Target, DNA-binding protein HU-beta: MTTKSELVAAIAKDAELSNAAAERALNSALENIKKTVAKGGTITLVGFGSFSSGKRAARTGRNPRTGEAIKIPATKTVKFTAGKGFKDAVNKKK

Starting design, an 88-residue minibinder: SDEFTVEVPAPEGGGNSDDAILLLIEMMTYALYVQDRVSKLPEEKREEAKQEGIDEFNKKMNKASPGMQIAQVDSLKDQFEEHIEKIQ

Computed backbone of the complex, before any changes:
Amino acid sequence: MTTKSELVAAIAKDAELSNAAAERALNSALENIKKTVAKGGTITLVGFGSFSSGKRAARTGRNPRTGEAIKIPATKTVKFTAGKGFKDAVNKKK
Amino acid sequence: SDEFTVEVPAPEGGGNSDDAILLLIEMMTYALYVQDRVSKLPEEKREEAKQEGIDEFNKKMNKASPGMQIAQVDSLKDQFEEHIEKIQ
């Protein structure tokens, strides 16, 4: 599987950027996706997929060391939905 | 379309948030790969292939998520297994 560092190198090569510039660009894209989803928004990347927000209800979990019940507060979640182009790319390459 | 959900980390988990986005993309990629492979197998071999995909994903999650809470990792494993088991 591709690491973040490997993705940065591929972007740098494909876009003819230094690795530093490619990393800044990738970090900015990721940060903007996080900001959009954190505010309850949706970001759609045509030909790829979309990122949106959700919520998990408050629930009871367990402390893994002691087994004691702990309350887990309601939390925001991030969801990814693959678009047609994403699915086609994955399935066309074995 | 298929979807996976991961919890957005509490405020101090910024680096984990980057990993969560990339991890969601990777999870979807692998789920689609397993689905395609299983659909091309004879019916009698499909359950074994599904289990192999689940096992490999679980192994990967055990290695790749040192910055995630155990509950987040368990939720992702459950979501992946549920998705794979629904493959016809």

The site combined a target strand (K76 to A82) with a hydrophobic surface formed by target L30, I33, F48, F51, F80 and F86. The binder paired its N-terminal strand with the former and laid its first helix across the latter. All structures and binding effects here were computed, not measured, and may be mistaken.

## Step 1: F4G, V6F

Binder F4 and V6 formed backbone hydrogen bonds with target F80 and V78, respectively. Substituting both gave a predicted loss, and the starting design remained the current lead. The variant could not be placed reliably; glycine's flexibility may have loosened the strand.

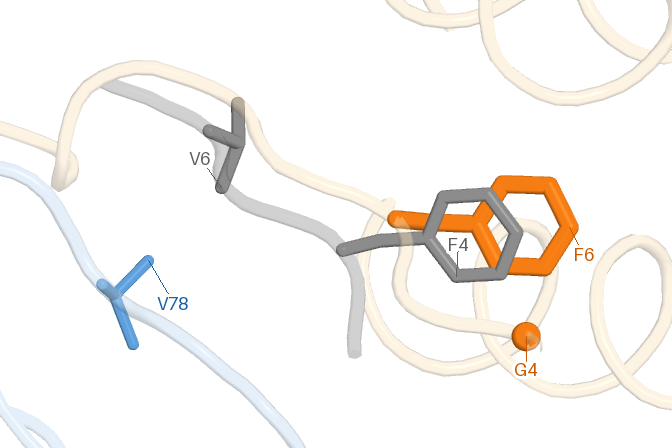
F4G and V6F laid onto the earlier pose near target V78, with old side chains gray, new ones orange and target residues blue. Only one of the repeated predictions is pictured each time, with dashes for its possible hydrogen bonds; only those that persist from model to model count as bonds in the text.

## Step 2: N16I, M28A

Binder loop residue N16 had no stable partner, while M28 in the first helix rested against target F80, A82 and F86. Predicted affinity rose, and this variant became the current lead. I16 reached target K34, V37 and V78, while A28 retained F80 and F86. The strand also shifted register, pairing binder F4 with target A82. Added hydrophobic burial, room freed near A82, or both could have contributed.

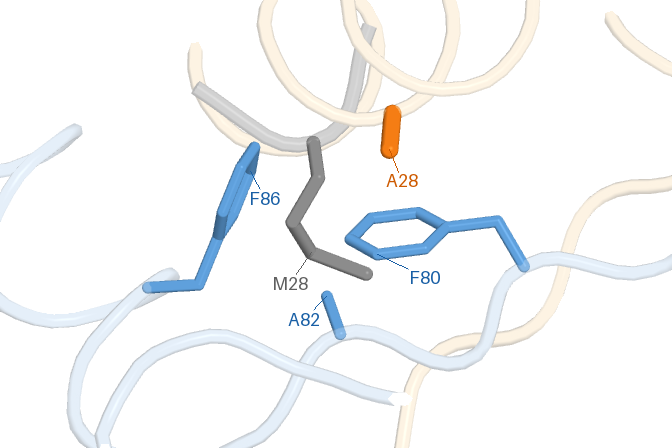
M28A beside target F80, A82 and F86.

## Step 3: I21R, L24F

In the first helix, I21 contacted target L30, I33, K34 and F51, and L24 contacted target V78 and F80. The variant scored far below the current lead in predicted affinity and was discarded. Its position on the target was uncertain, plausibly because this nonpolar surface tolerated added charge or bulk poorly.

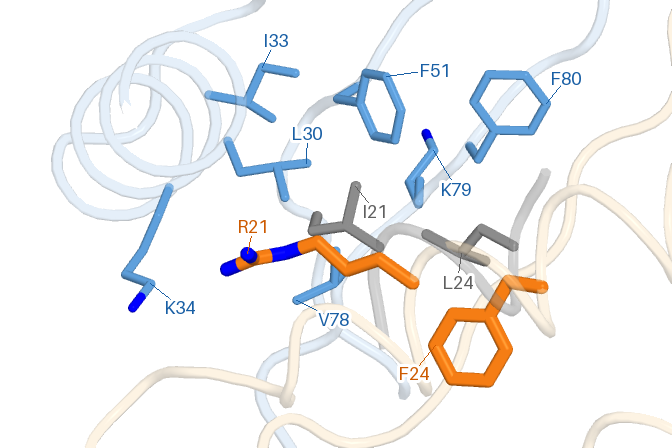
I21R and L24F among target L30, I33, K34, F51, V78 and F80.

## Step 4: L32P, Y33F

Further along that helix, L32 lay against target F86 and K87, while Y33 grazed target V90 and N91. A predicted loss left the current lead unchanged. P32 only brushed V90 and N91, F33 stayed marginal, and binder A28 and D36 lost contacts. Proline probably distorted the helix.

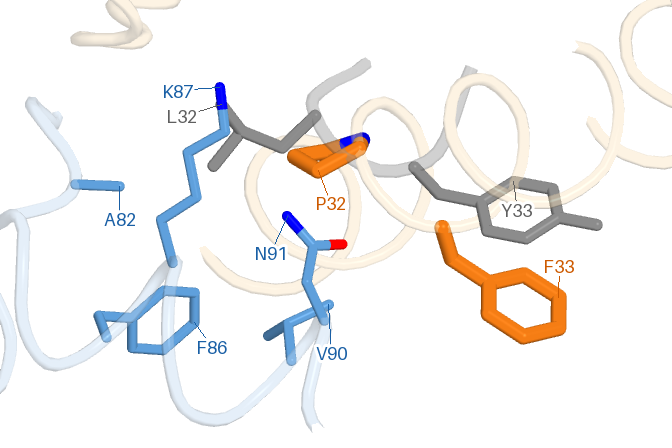
L32P and Y33F near target F86, K87, V90 and N91.

## Step 5: I21Y, L32E

These substitutions replaced binder I21, on the target's L30/F51 patch, and L32, on target F86 and K87. The result was expected to be a weaker binder and was not kept. Y21 traded L30 for V78, and binder I16 lost target K34 and V37. E32 hydrogen-bonded to target N91 but left F86, suggesting that a polar bond did not repay the lost packing.

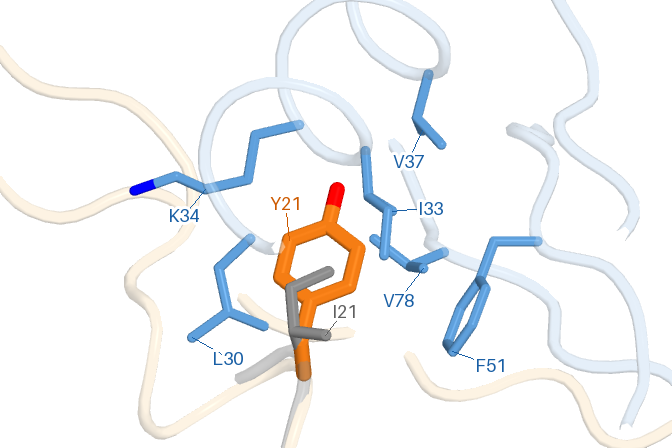
I21Y among target L30, I33, K34, V37, F51 and V78.

## Step 6: F4S, S17H, D78N

Binder F4 paired with target A82, S17 grazed target K34, and D78 in the third helix had no lasting partner. Predicted affinity fell, so none was retained. The new residues behaved much like the old, but binder D2, E3 and T29 lost contacts. Serine may have supported the strand's start less well.

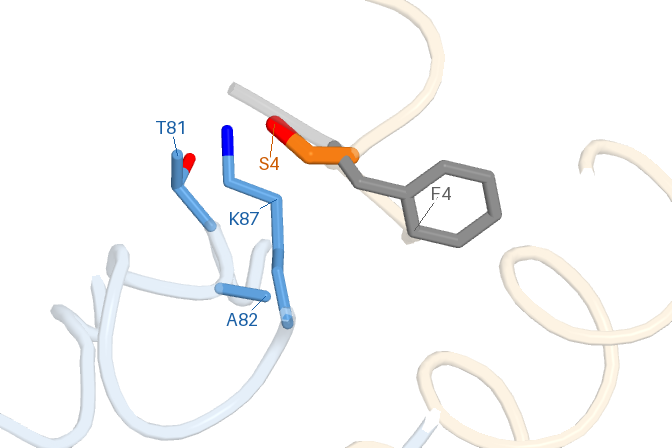
F4S near target T81, A82 and K87.

## Step 7: F4L, L24A, A64S

Binder F4 bonded to the backbone of target A82, L24 covered target V78 and F80, and loop residue A64 made no consistent contact. The combination was rejected after a predicted loss. No dependable complex emerged; alanine at 24 may have left a gap, though its effect was not isolated.

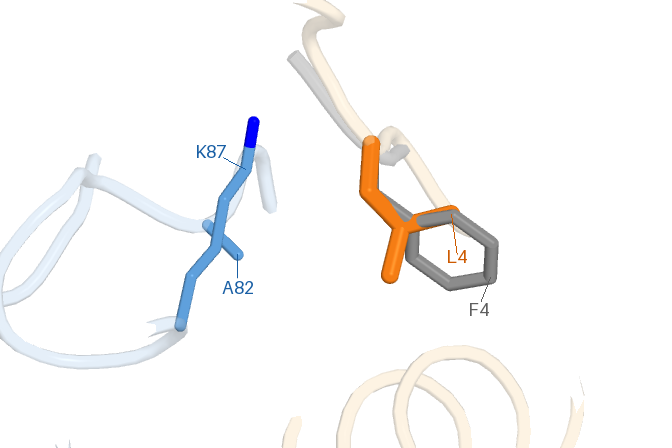
F4L near target A82 and K87.

## Step 8: F4I, E26I

Binder F4, paired with target A82, was replaced along with first-helix E26, which touched target M1. Predicted affinity fell steeply, and the current lead stood. The binding mode was unresolved, so no contacts explained the drop.

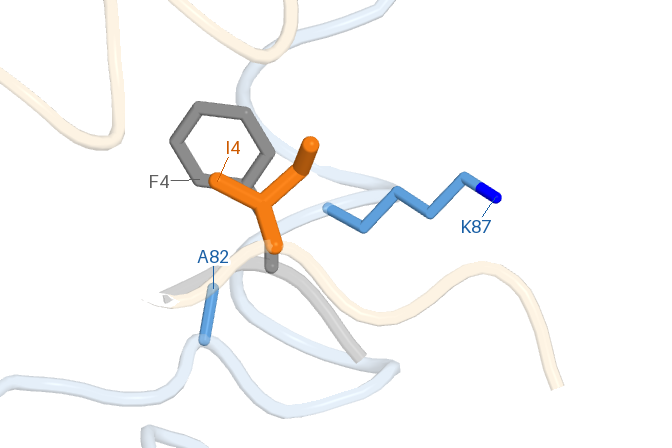
F4I beside target A82 and K87.

## Step 9: L22W, L24Y, E26R

Binder L22 met target K4 and L30, L24 met target V78 and F80, and E26 met target M1. Their replacement produced a large predicted loss and was dropped. The model found no reliable placement. The aromatic rings may have crowded the helix face, and arginine may have been repelled by the target's positive N-terminal region.

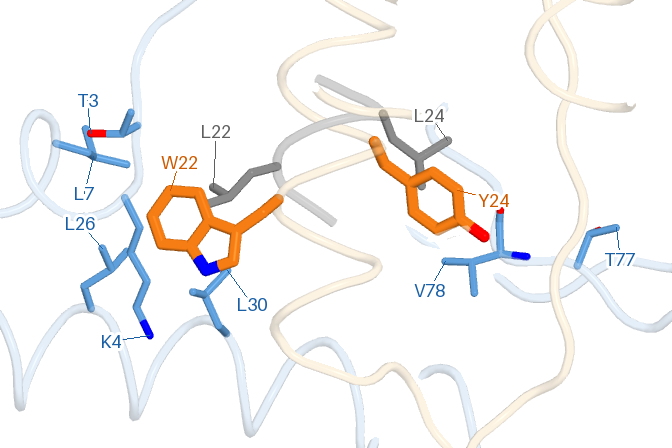
L24Y and L22W laid onto the earlier pose near target K4, L30 and V78.

## Step 10: D2S, E26I

Binder D2 hydrogen-bonded through backbone to target K87, and E26 lay against target M1. This pair was expected to bind more weakly and was set aside. S2 preserved the bond, and I26 moved to target T2. The contacts explained little, although removing acidic groups could have reduced attraction to this lysine-rich target.

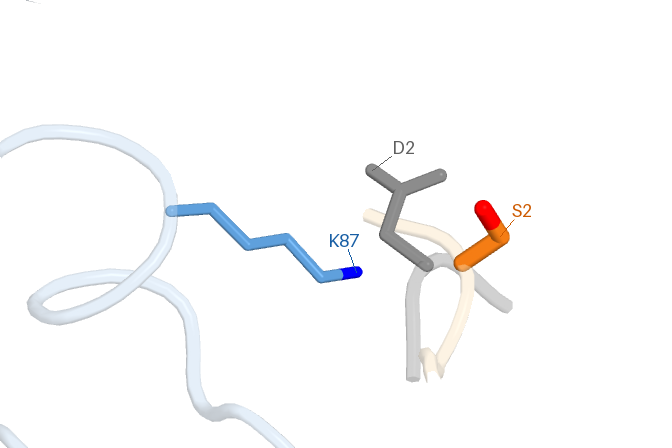
D2S beside target K87.

## Step 11: F4W, I21F, K60H

Binder F4 paired with target A82, I21 occupied the target's L30/F51 patch, and second-helix K60 touched target M1. The current lead was retained, as the variant scored far below it in predicted affinity. No trustworthy pose was obtained. As with arginine and tyrosine, phenylalanine may have been too large for position 21.

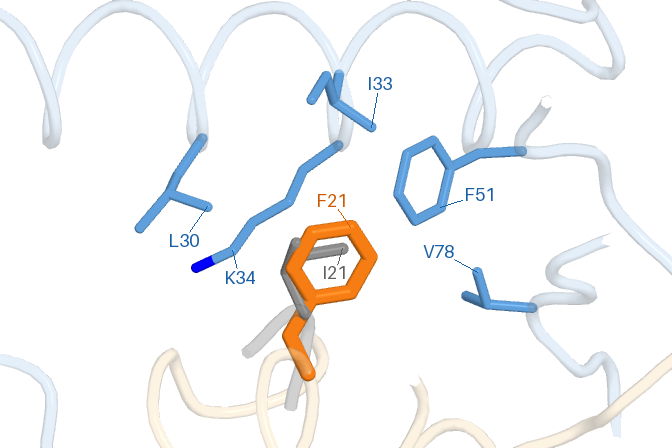
I21F among target L30, I33, K34, F51 and V78.

## Step 12: A10L, K60R

Just beyond the binder strand, A10 contacted target K76 and paired with its backbone; K60 touched target M1. A predicted gain made this variant the current lead. L10 kept the pairing and extended over target T77 and V78, while binder I16 gained target A38. R60 only grazed M1, making leucine's added packing the likelier cause.

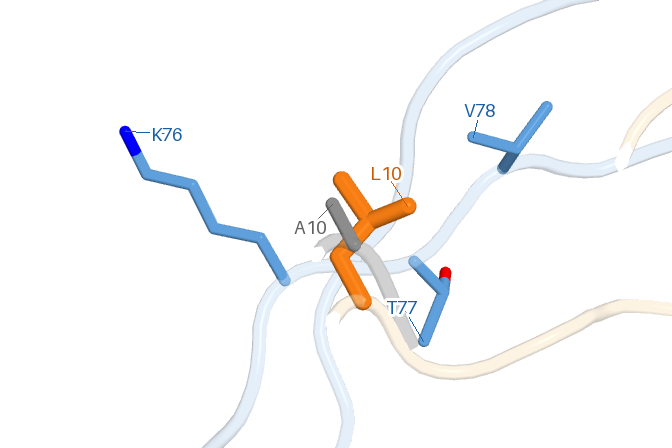
A10L against target K76, T77 and V78.

## Step 13: E7N, E26Q

Binder strand residue E7 formed a salt bridge with target R56 and contacted T77 and K79; E26 lightly touched target M1 and T2. Predicted affinity fell sharply, and neither substitution was kept. Q26 gained a hydrogen bond to the T2 backbone, but N7 lacked the salt bridge and binder I16 lost target A38 and V78. The missing charges probably mattered, particularly opposite R56.

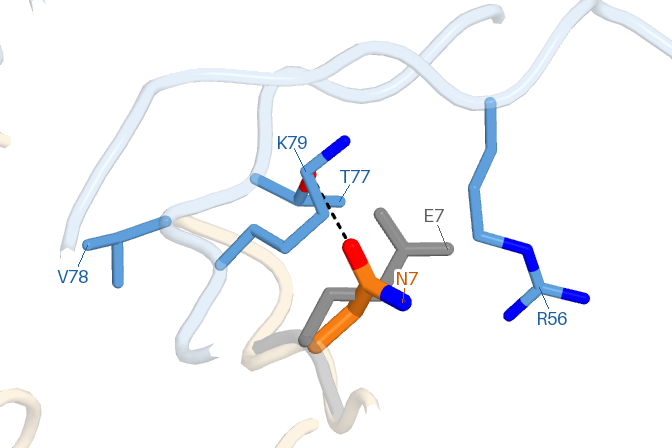
E7N near target R56, T77 and K79.

## Step 14: L32F, Y33E

Binder L32 rested on target F86 and K87, with Y33 at the fringe of target V90 and N91. The variant was expected to be a stronger binder and became the current lead. F32 spanned target A82, F86, K87 and V90, E33 touched V90, and binder S1 and D2 made new bonds to target K87 and K84. The ring likely filled this patch better, although glutamate's charge may also have helped.

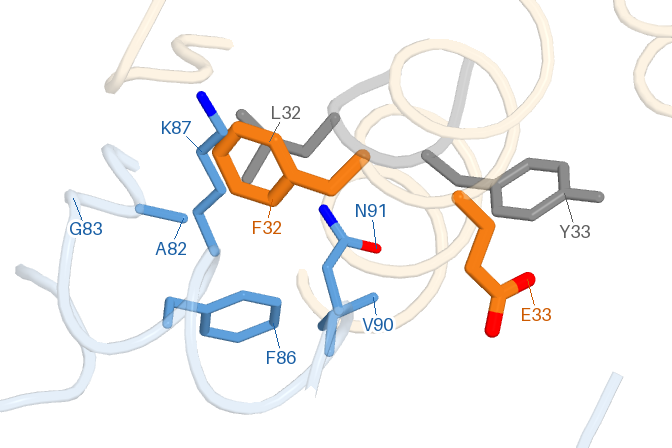
L32F and Y33E near target A82, F86, K87, V90 and N91.

## Step 15: V6F, L22I, E26N

Binder V6 paired with target F80, L22 touched target K4, and E26 contacted target M1 and hydrogen-bonded to the T2 backbone. Predicted affinity rose, and all were carried into the current lead. F6 and N26 preserved those interactions, I22 added target L30, and binder I16 regained target V37 and A38, suggesting better seating. V6F had accompanied a predicted loss in step 1, but with F4G and a different strand register.

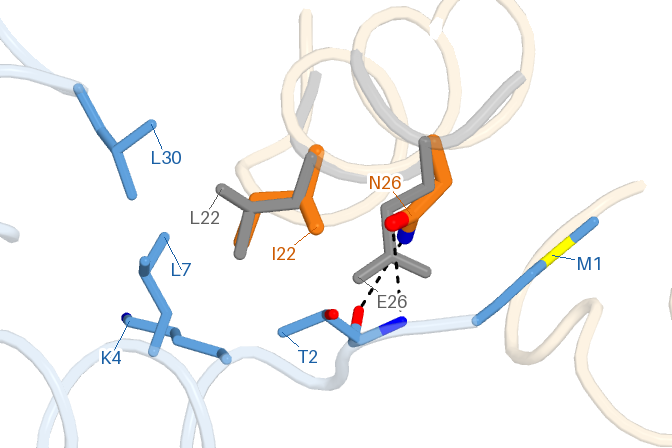
E26N and L22I near target M1, T2, K4 and L30.

## Step 16: S1W, V8T, I22Q

Binder S1 hydrogen-bonded to target K87, V8 paired with target V78, and I22 lay against target K4 and L30. A large predicted loss ruled this variant out. T8 maintained the pairing, but W1 had no stable partner and Q22 only skimmed target T2. Losing the N-terminal bond and the packing on L30 could both have contributed.

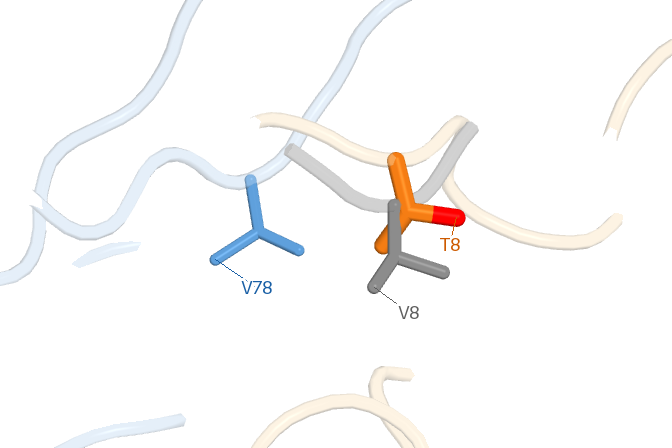
V8T beside target V78.

## Step 17: D2E, R60K

Binder D2 paired with the backbone of target K84 and formed a salt bridge with K87, while R60 touched target M1. Predicted affinity was essentially unchanged, and the current lead stayed. E2 and K60 kept those interactions, as might be expected of substitutions that conserved charge.

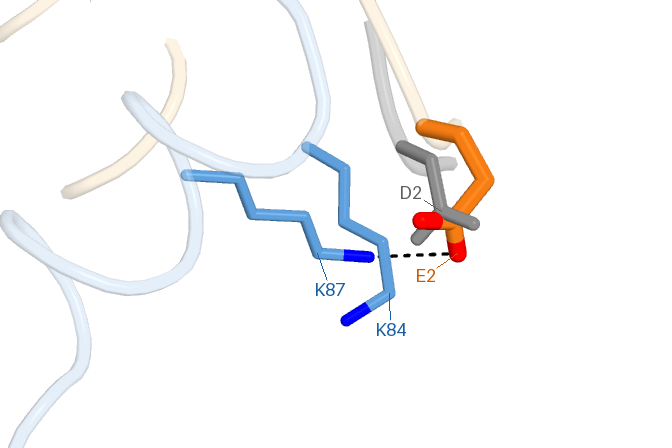
D2E near target K84 and K87.

## Step 18: I25V, Q35P, D36E

In the first helix, I25 sat against target F48, F51 and F86, Q35 hydrogen-bonded to target K87, and D36 touched target N91. The variant was expected to be a weaker binder and was not adopted. V25 remained among the aromatics, adding target F80, and E36 kept N91. P35 lost its bond and may have bent the helix.

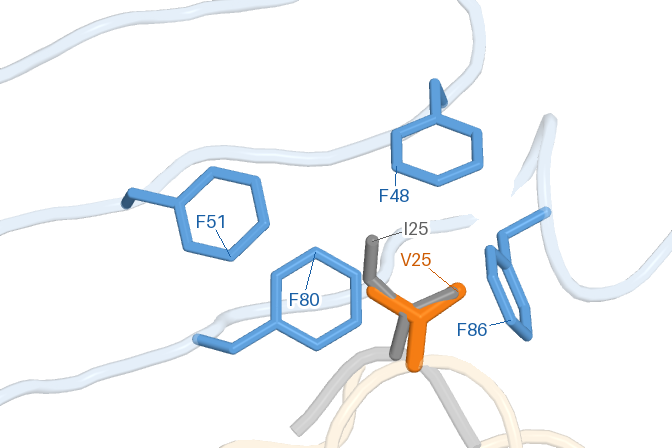
I25V among target F48, F51, F80 and F86.

## The resulting design

The best design came from step 15 and carried V6F, A10L, N16I, L22I, E26N, M28A, L32F, Y33E and K60R. Its interface was modelled with confidence, and its predicted affinity was far above that of the start.

Final sequence: SDEFTFEVPLPEGGGISDDAIILLINMATYAFEVQDRVSKLPEEKREEAKQEGIDEFNKRMNKASPGMQIAQVDSLKDQFEEHIEKIQ

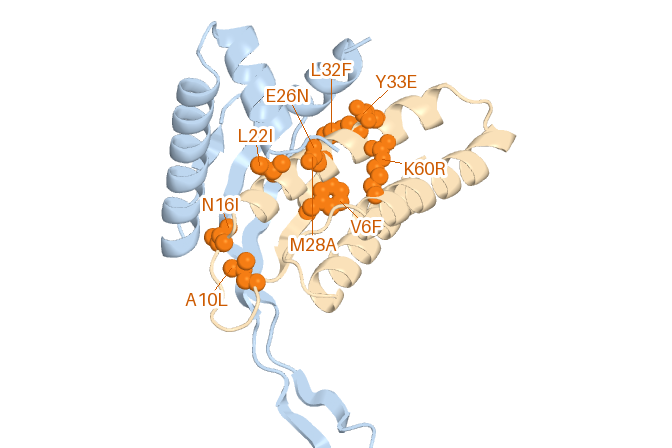
The final complex, with the target pale blue, the binder pale orange and side chains that differ from the start as orange spheres.

Because substitutions came in groups, individual preferences remained inferences. The predictions favored a binder strand paired along target K76 to K84, with phenylalanine retained at binder position 4, an acid at 2 near target K87, and glutamate at 7 near target R56 and K79. Aliphatic residues at binder positions 10 and 16 covered target V78 and its surroundings.

On the first helix, the predictions favored medium aliphatic side chains at 21, 22, 24 and 25 against target L30, F48, F51 and F80. They also favored alanine at 28, phenylalanine at 32 over target F86, and asparagine or glutamate at 26 by the target's N-terminus. They disfavored aromatic or charged replacements at 21, aromatics at 24, tryptophan or glutamine at 22, and proline within this helix.